# Designing an antibody against integration host factor

The target is integration host factor from Gammaproteobacteria.

Target sequence: MRKPELAGAISKSLDMNLGDGQEILSIILEEITLAISRKEEVTLPGFGTFVPRFRKERQGKNPRDGSVITIAAHHAVIFRPHKKLKEIF

Starting antibody Fv, with its heavy (H:) and light (L:) chains each numbered sequentially: VH: EVQLQESGPSLVKPSQTLSLTCSVTGDSVTSDHWSWIRKFPGNKLEYMGYITRRGKTEYHPSLKSRISITRDTSKNQYYLQLNSVTTEDTATYYCARVDGDYWGQGTSVTVSS VL: DIVLTQSPATLSVTPGDSVSLSCRASQSVHEFLHWYQQKSHESPRLLIKYASTLESGIPSRFSGSGSGTDFTLSINSVETEDFGMYFCQQLLKFPYTFGGGTKLEIK

Predicted structure:
Amino acid sequence: MRKPELAGAISKSLDMNLGDGQEILSIILEEITLAISRKEEVTLPGFGTFVPRFRKERQGKNPRDGSVITIAAHHAVIFRPHKKLKEIF
Amino acid sequence: EVQLQESGPSLVKPSQTLSLTCSVTGDSVTSDHWSWIRKFPGNKLEYMGYITRRGKTEYHPSLKSRISITRDTSKNQYYLQLNSVTTEDTATYYCARVDGDYWGQGTSVTVSS
Amino acid sequence: DIVLTQSPATLSVTPGDSVSLSCRASQSVHEFLHWYQQKSHESPRLLIKYASTLESGIPSRFSGSGSGTDFTLSINSVETEDFGMYFCQQLLKFPYTFGGGTKLEIK
Repeated sequence: MRKPELAGAISKSLDMNLGDGQEILSIILEEITLAISRKEEVTLPGFGTFVPRFRKERQGKNPRDGSVITIAAHHAVIFRPHKKLKEIF
Repeated sequence: EVQLQESGPSLVKPSQTLSLTCSVTGDSVTSDHWSWIRKFPGNKLEYMGYITRRGKTEYHPSLKSRISITRDTSKNQYYLQLNSVTTEDTATYYCARVDGDYWGQGTSVTVSS
Repeated sequence: DIVLTQSPATLSVTPGDSVSLSCRASQSVHEFLHWYQQKSHESPRLLIKYASTLESGIPSRFSGSGSGTDFTLSINSVETEDFGMYFCQQLLKFPYTFGGGTKLEIK
């Protein structure tokens, strides 16, 4: 399932046109992105948590020749599913 | 399998109302959004409007004063009415699911005196 | 209304050729663009949904690419049954307008 298909499902559930469903989905994703950019977690009970993480500088290996390289400090994002989502199987 | 079939007159006089029926099988008219689309001579396609799962409609602005899309959920059909037709309304009319995956065979309508 | 401009208007090819058809939108439609084939006396047939997703039952020689305003339908090794009209349609903003079409014909 890709983003347009999910937007389509939203539009049909809410009795609106396809473009409106896309706008709703885009607003949700944008707000999540903005919160993460402020280093805030986004917690969706029963679904999961988006967690911003800081990774400090470290040494790594160049996969091409095995030489030591410096991996710069950077920010990353992880998703932690909640129990309800894990148990849908 | 979902199937759509248009029915209605092939000839309509100017100033009259064009009325078409789309019969839907294999899906409920209340389970999706359903559209009317027409193709003019010269291969130009126009999206006329659609009716939603709950019966809400949206119409092309140029047609809004004279178009009506309705449905009968007990017959699993939806309808096009186009008032005050002119020769410029001569086209092949299609019913289709909004996603574009299922179309009727099309019905040719000529507006002529 | 969002205007879709298809080019070329006519494309003459020999079976076995690979071709690309263009669709340009007057403003961004993101990925909300479908491609259809229509042969004489038939209804339109959905080929590609949402710019790049191949519809079930459509041969893999068809593919779609692009996003925003510029979209391409590609046919790898055209077969004789592929000749006909091709239309793009945007589904982002109502009315869900169609392009003017490209006629694919035998050289």

All structures and binding effects described here are computed, and none has been measured.

## The heavy chain at target Lys12, Asp15 and Asn17

The first mutant, H:E58N/H:D99Y, is predicted to bind more weakly than the starting design. Originally, H:Glu58 hydrogen-bonds to target Asn17, and H:Asp99 in CDR-H3 forms a salt bridge with target Lys12. Both replacements remove a negative charge, and the model finds no reliable placement for the mutant. Losing the lysine's charge partner is a plausible cause, though either change could be responsible. The starting design remains the current lead.

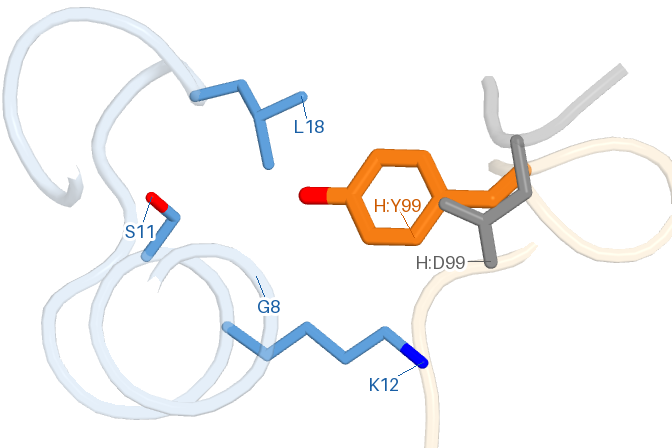
H:D99Y near target Gly8, Ser11, Lys12 and Leu18, with the old side chain in gray, the new one in orange and target residues in blue. Dashes in these pictures mark polar contacts in a single prediction; the discussion ignores those that don't recur across predictions.

H:R53P/H:K56H, in CDR-H2, is less likely to bind, by the model. H:Arg53 lies against target Lys12 and hydrogen-bonds to its backbone, while its own backbone bonds to target Asp15. H:Lys56 only grazes that aspartate. Proline has no backbone NH to donate and restricts a loop's shape, making it the likelier culprit. The mutant's binding geometry is uncertain, however, and neither replacement is tested alone.

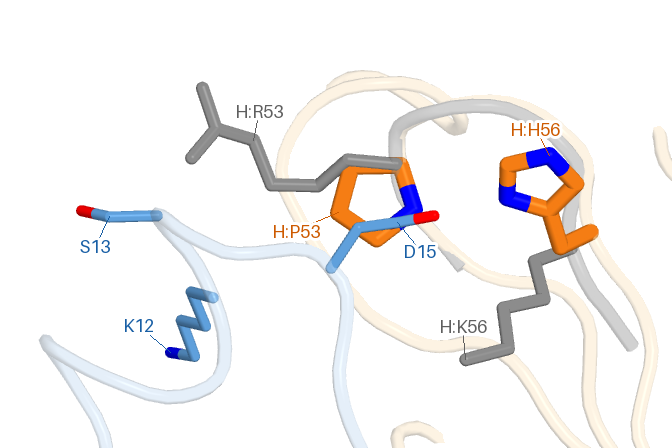
H:R53P/H:K56H beside target Lys12, Ser13 and Asp15.

Predicted affinity is lower for H:D32S. In CDR-H1, H:Asp32 rests against target Lys12 and gives it another salt bridge. Serine is shorter and neutral, and the resulting complex cannot be modelled with confidence. This single replacement suggests that the lysine needs a negative charge here even with H:Asp99 present. The current lead is unchanged.

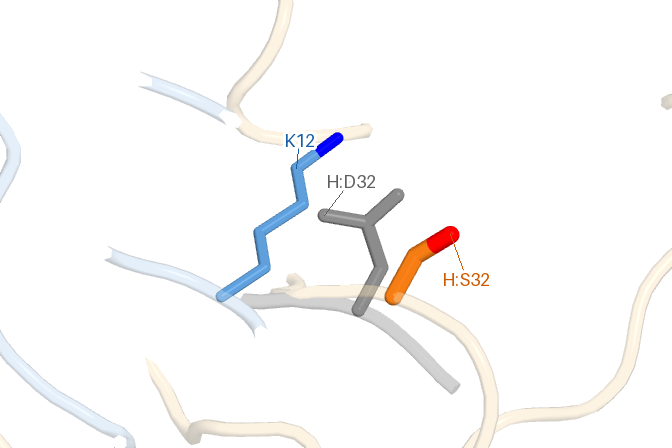
H:D32S next to target Lys12.

## CDR-L1 and target Gln22

L:F32W is predicted to boost binding and becomes the current lead. The phenylalanine touches target Pro4 and Gln22. Tryptophan keeps both, extends to target Ala7, Leu18 and Gly19, and hydrogen-bonds to Gln22. Its larger ring seems well suited to this mostly nonpolar patch, with an indole NH available for the polar edge.

Elsewhere, H:Tyr50 gains a hydrogen bond to target Asn17, H:Glu58 settles against the same residue, and H:Val98 meets target Leu18. The bonds from H:Arg53 and L:Leu92 to the backbones of target Lys12 and Gly19, respectively, are lost.

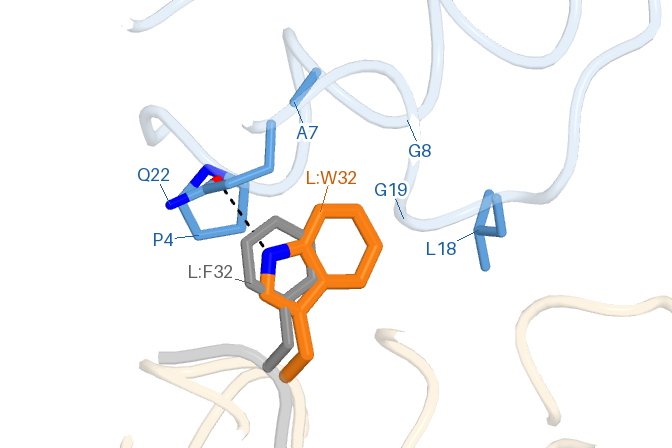
L:F32W among target Pro4, Ala7, Leu18, Gly19 and Gln22.

Adding L:H30D gives a mutant that is predicted to bind more tightly. Whereas the histidine hardly reaches target Gln22, aspartate sits against it and forms a hydrogen bond, although L:Leu92 loses touch with that glutamine. A carboxylate is a good acceptor for a side-chain amide, which may explain the gain. The current lead now carries L:F32W/L:H30D.

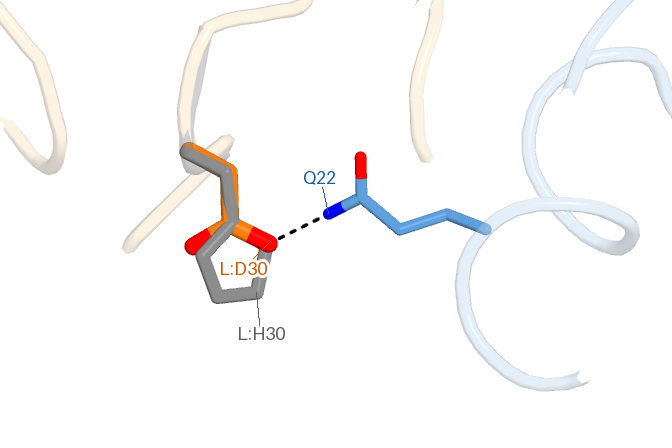
L:H30D beside target Gln22.

## Around target Leu18 and the N-terminus

With H:V98F/L:T53Q, predicted affinity is much lower. In the current lead, H:Val98 contacts target Leu18 and L:Thr53 hydrogen-bonds to target Arg2. The mutant yields no trustworthy arrangement of the complex. Phenylalanine might crowd the leucine, or the longer glutamine might misplace the bond to the arginine, and this pairing cannot distinguish the two.

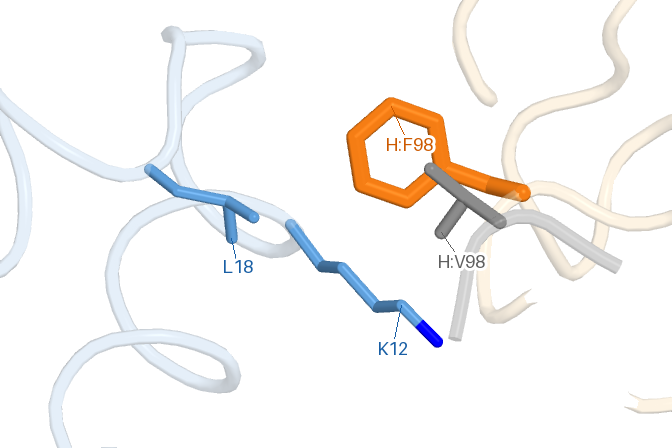
H:V98F near target Lys12 and Leu18.

L:W32T is predicted to diminish binding. Threonine still hydrogen-bonds to target Gln22 but gives up the tryptophan's packing across Pro4, Ala7, Leu18, Gly19 and Gln22. Other contacts go too: H:Tyr50 with target Asn17, L:Asp30 with target Gln22, and L:Glu31 with target Pro4. Taken with the phenylalanine result, this suggests that broad surface coverage matters more here than the hydrogen bond alone. Tryptophan stays.

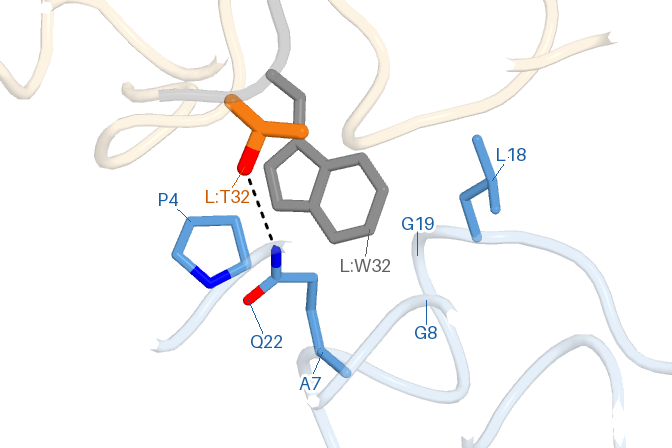
L:W32T facing target Pro4, Ala7, Leu18, Gly19 and Gln22.

The model rates H:V98W/L:L92S far less likely to bind. The replaced residues meet neighboring target positions, H:Val98 at Leu18 and L:Leu92 at Gly19, and the mutant has no dependable docked structure. This is another large drop involving an aromatic at H:98, which hints at limited room. Shrinking L:Leu92 to a polar serine could also contribute, so the inference is tentative.

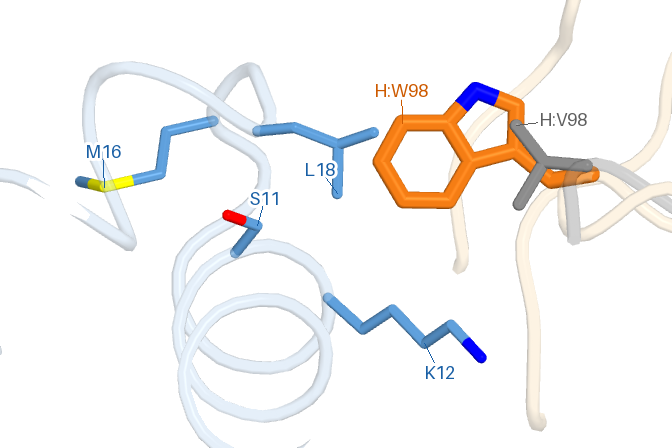
H:V98W near target Ser11, Lys12, Met16 and Leu18.

L:L91D leaves predicted affinity about the same and is not carried forward. This CDR-L3 position rests against target Leu18 as either leucine or aspartate. A charge beside a hydrophobic side chain would usually be costly, but both residues branch at the gamma carbon, so similar shape may count for more than polarity here.

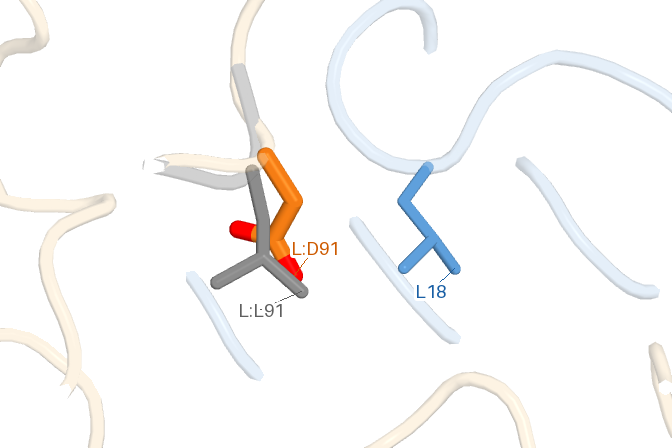
L:L91D against target Leu18.

L:Y50T is predicted to bind far more weakly. In CDR-L2, L:Tyr50 covers target Pro4 and Glu5, and its backbone hydrogen-bonds to target Arg2. Threonine retains only the proline contact. The salt bridge from L:Glu31 to target Arg2 also disappears, as do the bonds from H:Tyr50 to target Asn17 and L:Asp30 to target Gln22. H:Arg53 gains hydrogen bonds to target Lys12 and Asp15, evidently too little to compensate. The aromatic ring probably helps seat the light chain on the target's N-terminus.

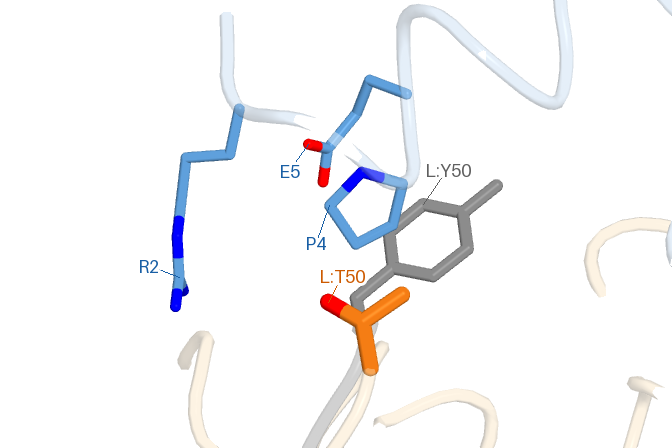
L:Y50T beside target Arg2, Pro4 and Glu5.

Predicted binding is essentially unchanged by H:V98I. Isoleucine adds one carbon while keeping valine's branched, aliphatic character, and it touches target Leu18 just as valine does. That fits a site that accepts modest growth but may have no space for an aromatic ring. The current lead keeps valine.

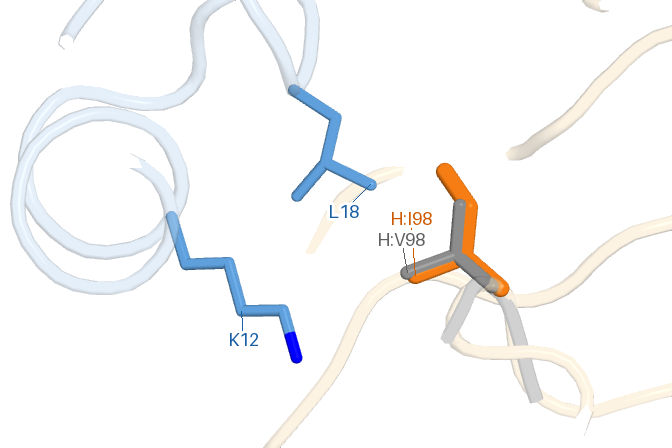
H:V98I near target Lys12 and Leu18.

## CDR-H1 and the light chain's second and third loops

H:H33Y/L:Y96L is more likely to bind, by the model, and both replacements enter the current lead. H:His33 contacts only target Lys12. Tyrosine spreads across target Lys12, Asp15 and Met16 and hydrogen-bonds to the backbones of Ser11 and Met16, as its long ring and terminal hydroxyl equip it to do. Meanwhile, L:Tyr96 gives up its bond to the backbone of target Leu18, and the leucine replacing it has no persistent target contact.

H:Tyr50 now bonds to that backbone instead, while losing its packing against target Asn17. At target Asp15, H:Arg53 gains a hydrogen bond through its backbone and H:Arg54 loses a salt bridge. L:Leu92 returns to target Gln22. The new tyrosine is an appealing explanation, but the gain belongs to the pair.

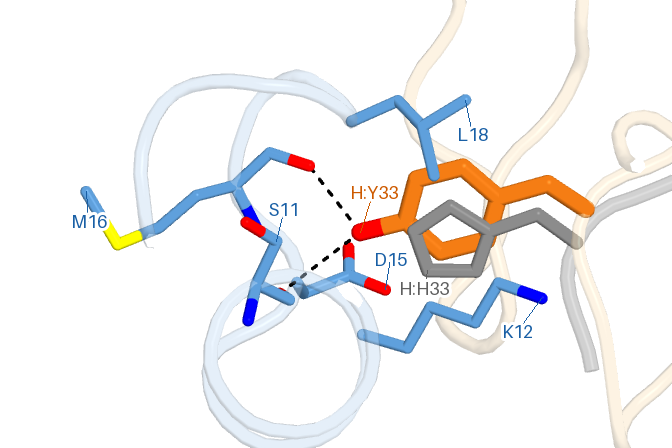
H:H33Y among target Ser11, Lys12, Asp15, Met16 and Leu18.

L:E55Q makes no appreciable difference to predicted affinity and is not kept. Neither glutamate nor glutamine at this CDR-L2 position stays in contact with the target, so removing the charge has no obvious interaction to affect.

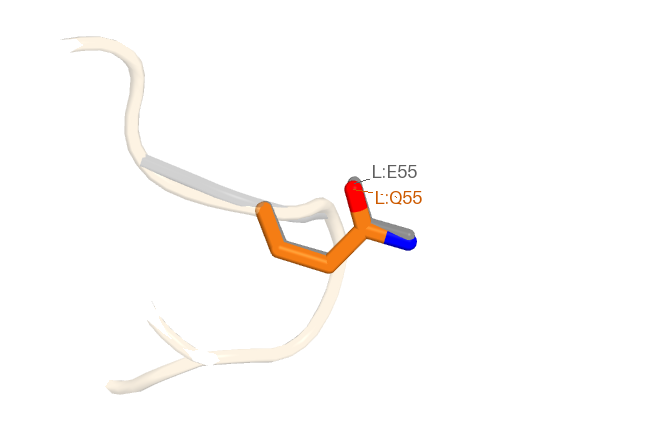
L:E55Q, with no target residue close enough to be drawn.

L:L91V is predicted to diminish binding sharply. Valine loses the leucine's contact with target Leu18, although its backbone hydrogen-bonds to target Gln22. H:Tyr33 and H:Tyr50 now touch Leu18, but hydrogen bonds vanish between H:Tyr50 and target Asn17, H:Arg54 and target Ser13, and L:Asp30 and target Gln22. Since aspartate was tolerated in an earlier lead, hydrophobicity alone is a poor explanation. Valine is shorter and branches closer to the backbone, so reach and shape are more likely at issue. Leucine stays.

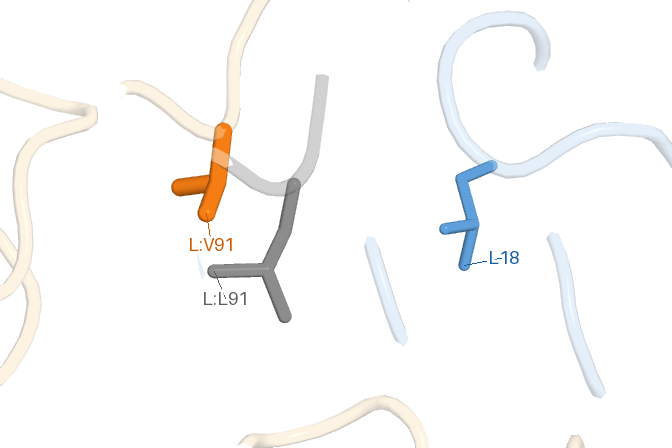
L:L91V near target Leu18.

Predicted affinity is lower with H:Y33Q. Glutamine keeps the contact with target Lys12 and the bond to the Met16 backbone, but loses the Ser11 bond and the packing on Asp15 and Met16. H:Tyr50 trades its bonds to the target's Asn17 side chain and Leu18 backbone for packing and a backbone bond at Asn17. At target Asp15, H:Arg54 regains its salt bridge while H:Arg53 loses its bond. Tyrosine is retained, and its combination of ring and hydroxyl appears to matter, though this does not reveal what L:Y96L contributes.

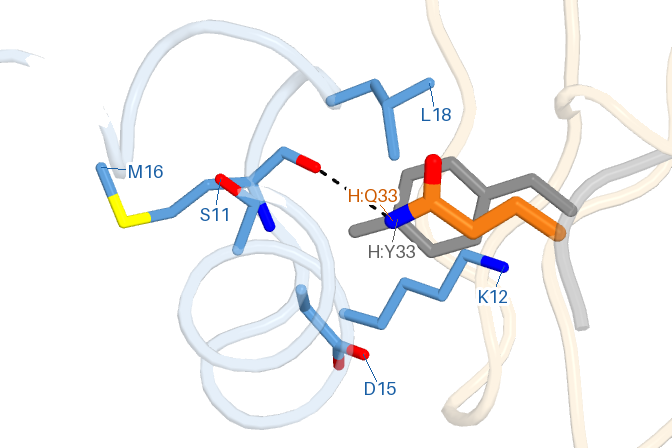
H:Y33Q near target Ser11, Lys12, Asp15, Met16 and Leu18.

The framework mutant L:K49H is about as likely to bind as the current lead, by the model, and is not adopted. Lysine and histidine both merely brush target Arg2 and Glu5, which probably leaves little to gain or lose.

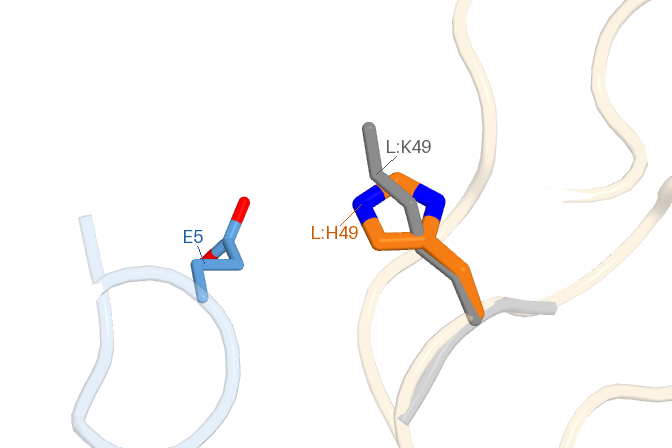
L:K49H near target Glu5.

## The whole interface

The best design carries H:H33Y/L:H30D/L:F32W/L:Y96L. It is predicted to bind far more tightly than the starting antibody, with moderate confidence in the modelled interface.

Final sequence: VH: EVQLQESGPSLVKPSQTLSLTCSVTGDSVTSDYWSWIRKFPGNKLEYMGYITRRGKTEYHPSLKSRISITRDTSKNQYYLQLNSVTTEDTATYYCARVDGDYWGQGTSVTVSS VL: DIVLTQSPATLSVTPGDSVSLSCRASQSVDEWLHWYQQKSHESPRLLIKYASTLESGIPSRFSGSGSGTDFTLSINSVETEDFGMYFCQQLLKFPLTFGGGTKLEIK

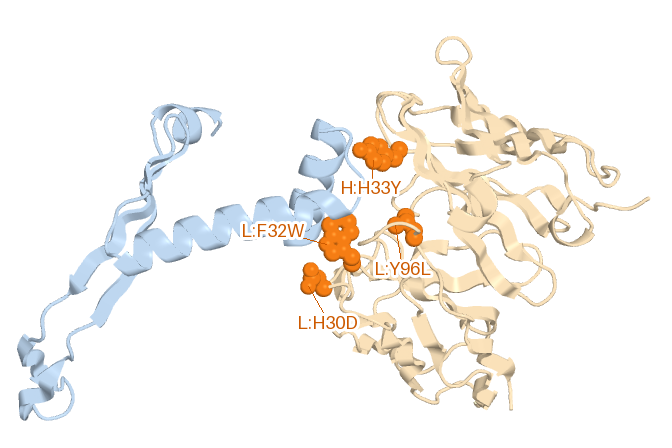
The final complex, with the target in pale blue, the binder in pale orange and side chains that differ from the start as orange spheres.

The predictions favor aromatic side chains at three positions. Tryptophan at L:32 spans the target from Pro4 to Gln22, tyrosine at L:50 covers target Pro4 and Glu5, and tyrosine at H:33, introduced alongside L:Leu96, reaches the target backbone at Ser11 and Met16. Smaller polar replacements lower predicted affinity at all three.

They also favor well-placed carboxylates: H:Asp32 for target Lys12, probably assisted by H:Asp99, and L:Asp30 for target Gln22. The model shows L:Glu31, L:Ser52 and L:Thr53 engaging target Arg2, with CDR-H2 holding target Asp15 and Asn17, although the individual value of these contacts is untested.

Around target Leu18, the predictions favor a close fit, with valine or isoleucine at H:98 and a leucine-like shape at L:91. They argue against valine at L:91 and against neutralizing H:Asp32 with serine. Aromatics at H:98 and proline at H:53 also look best avoided, though that evidence comes only from paired replacements.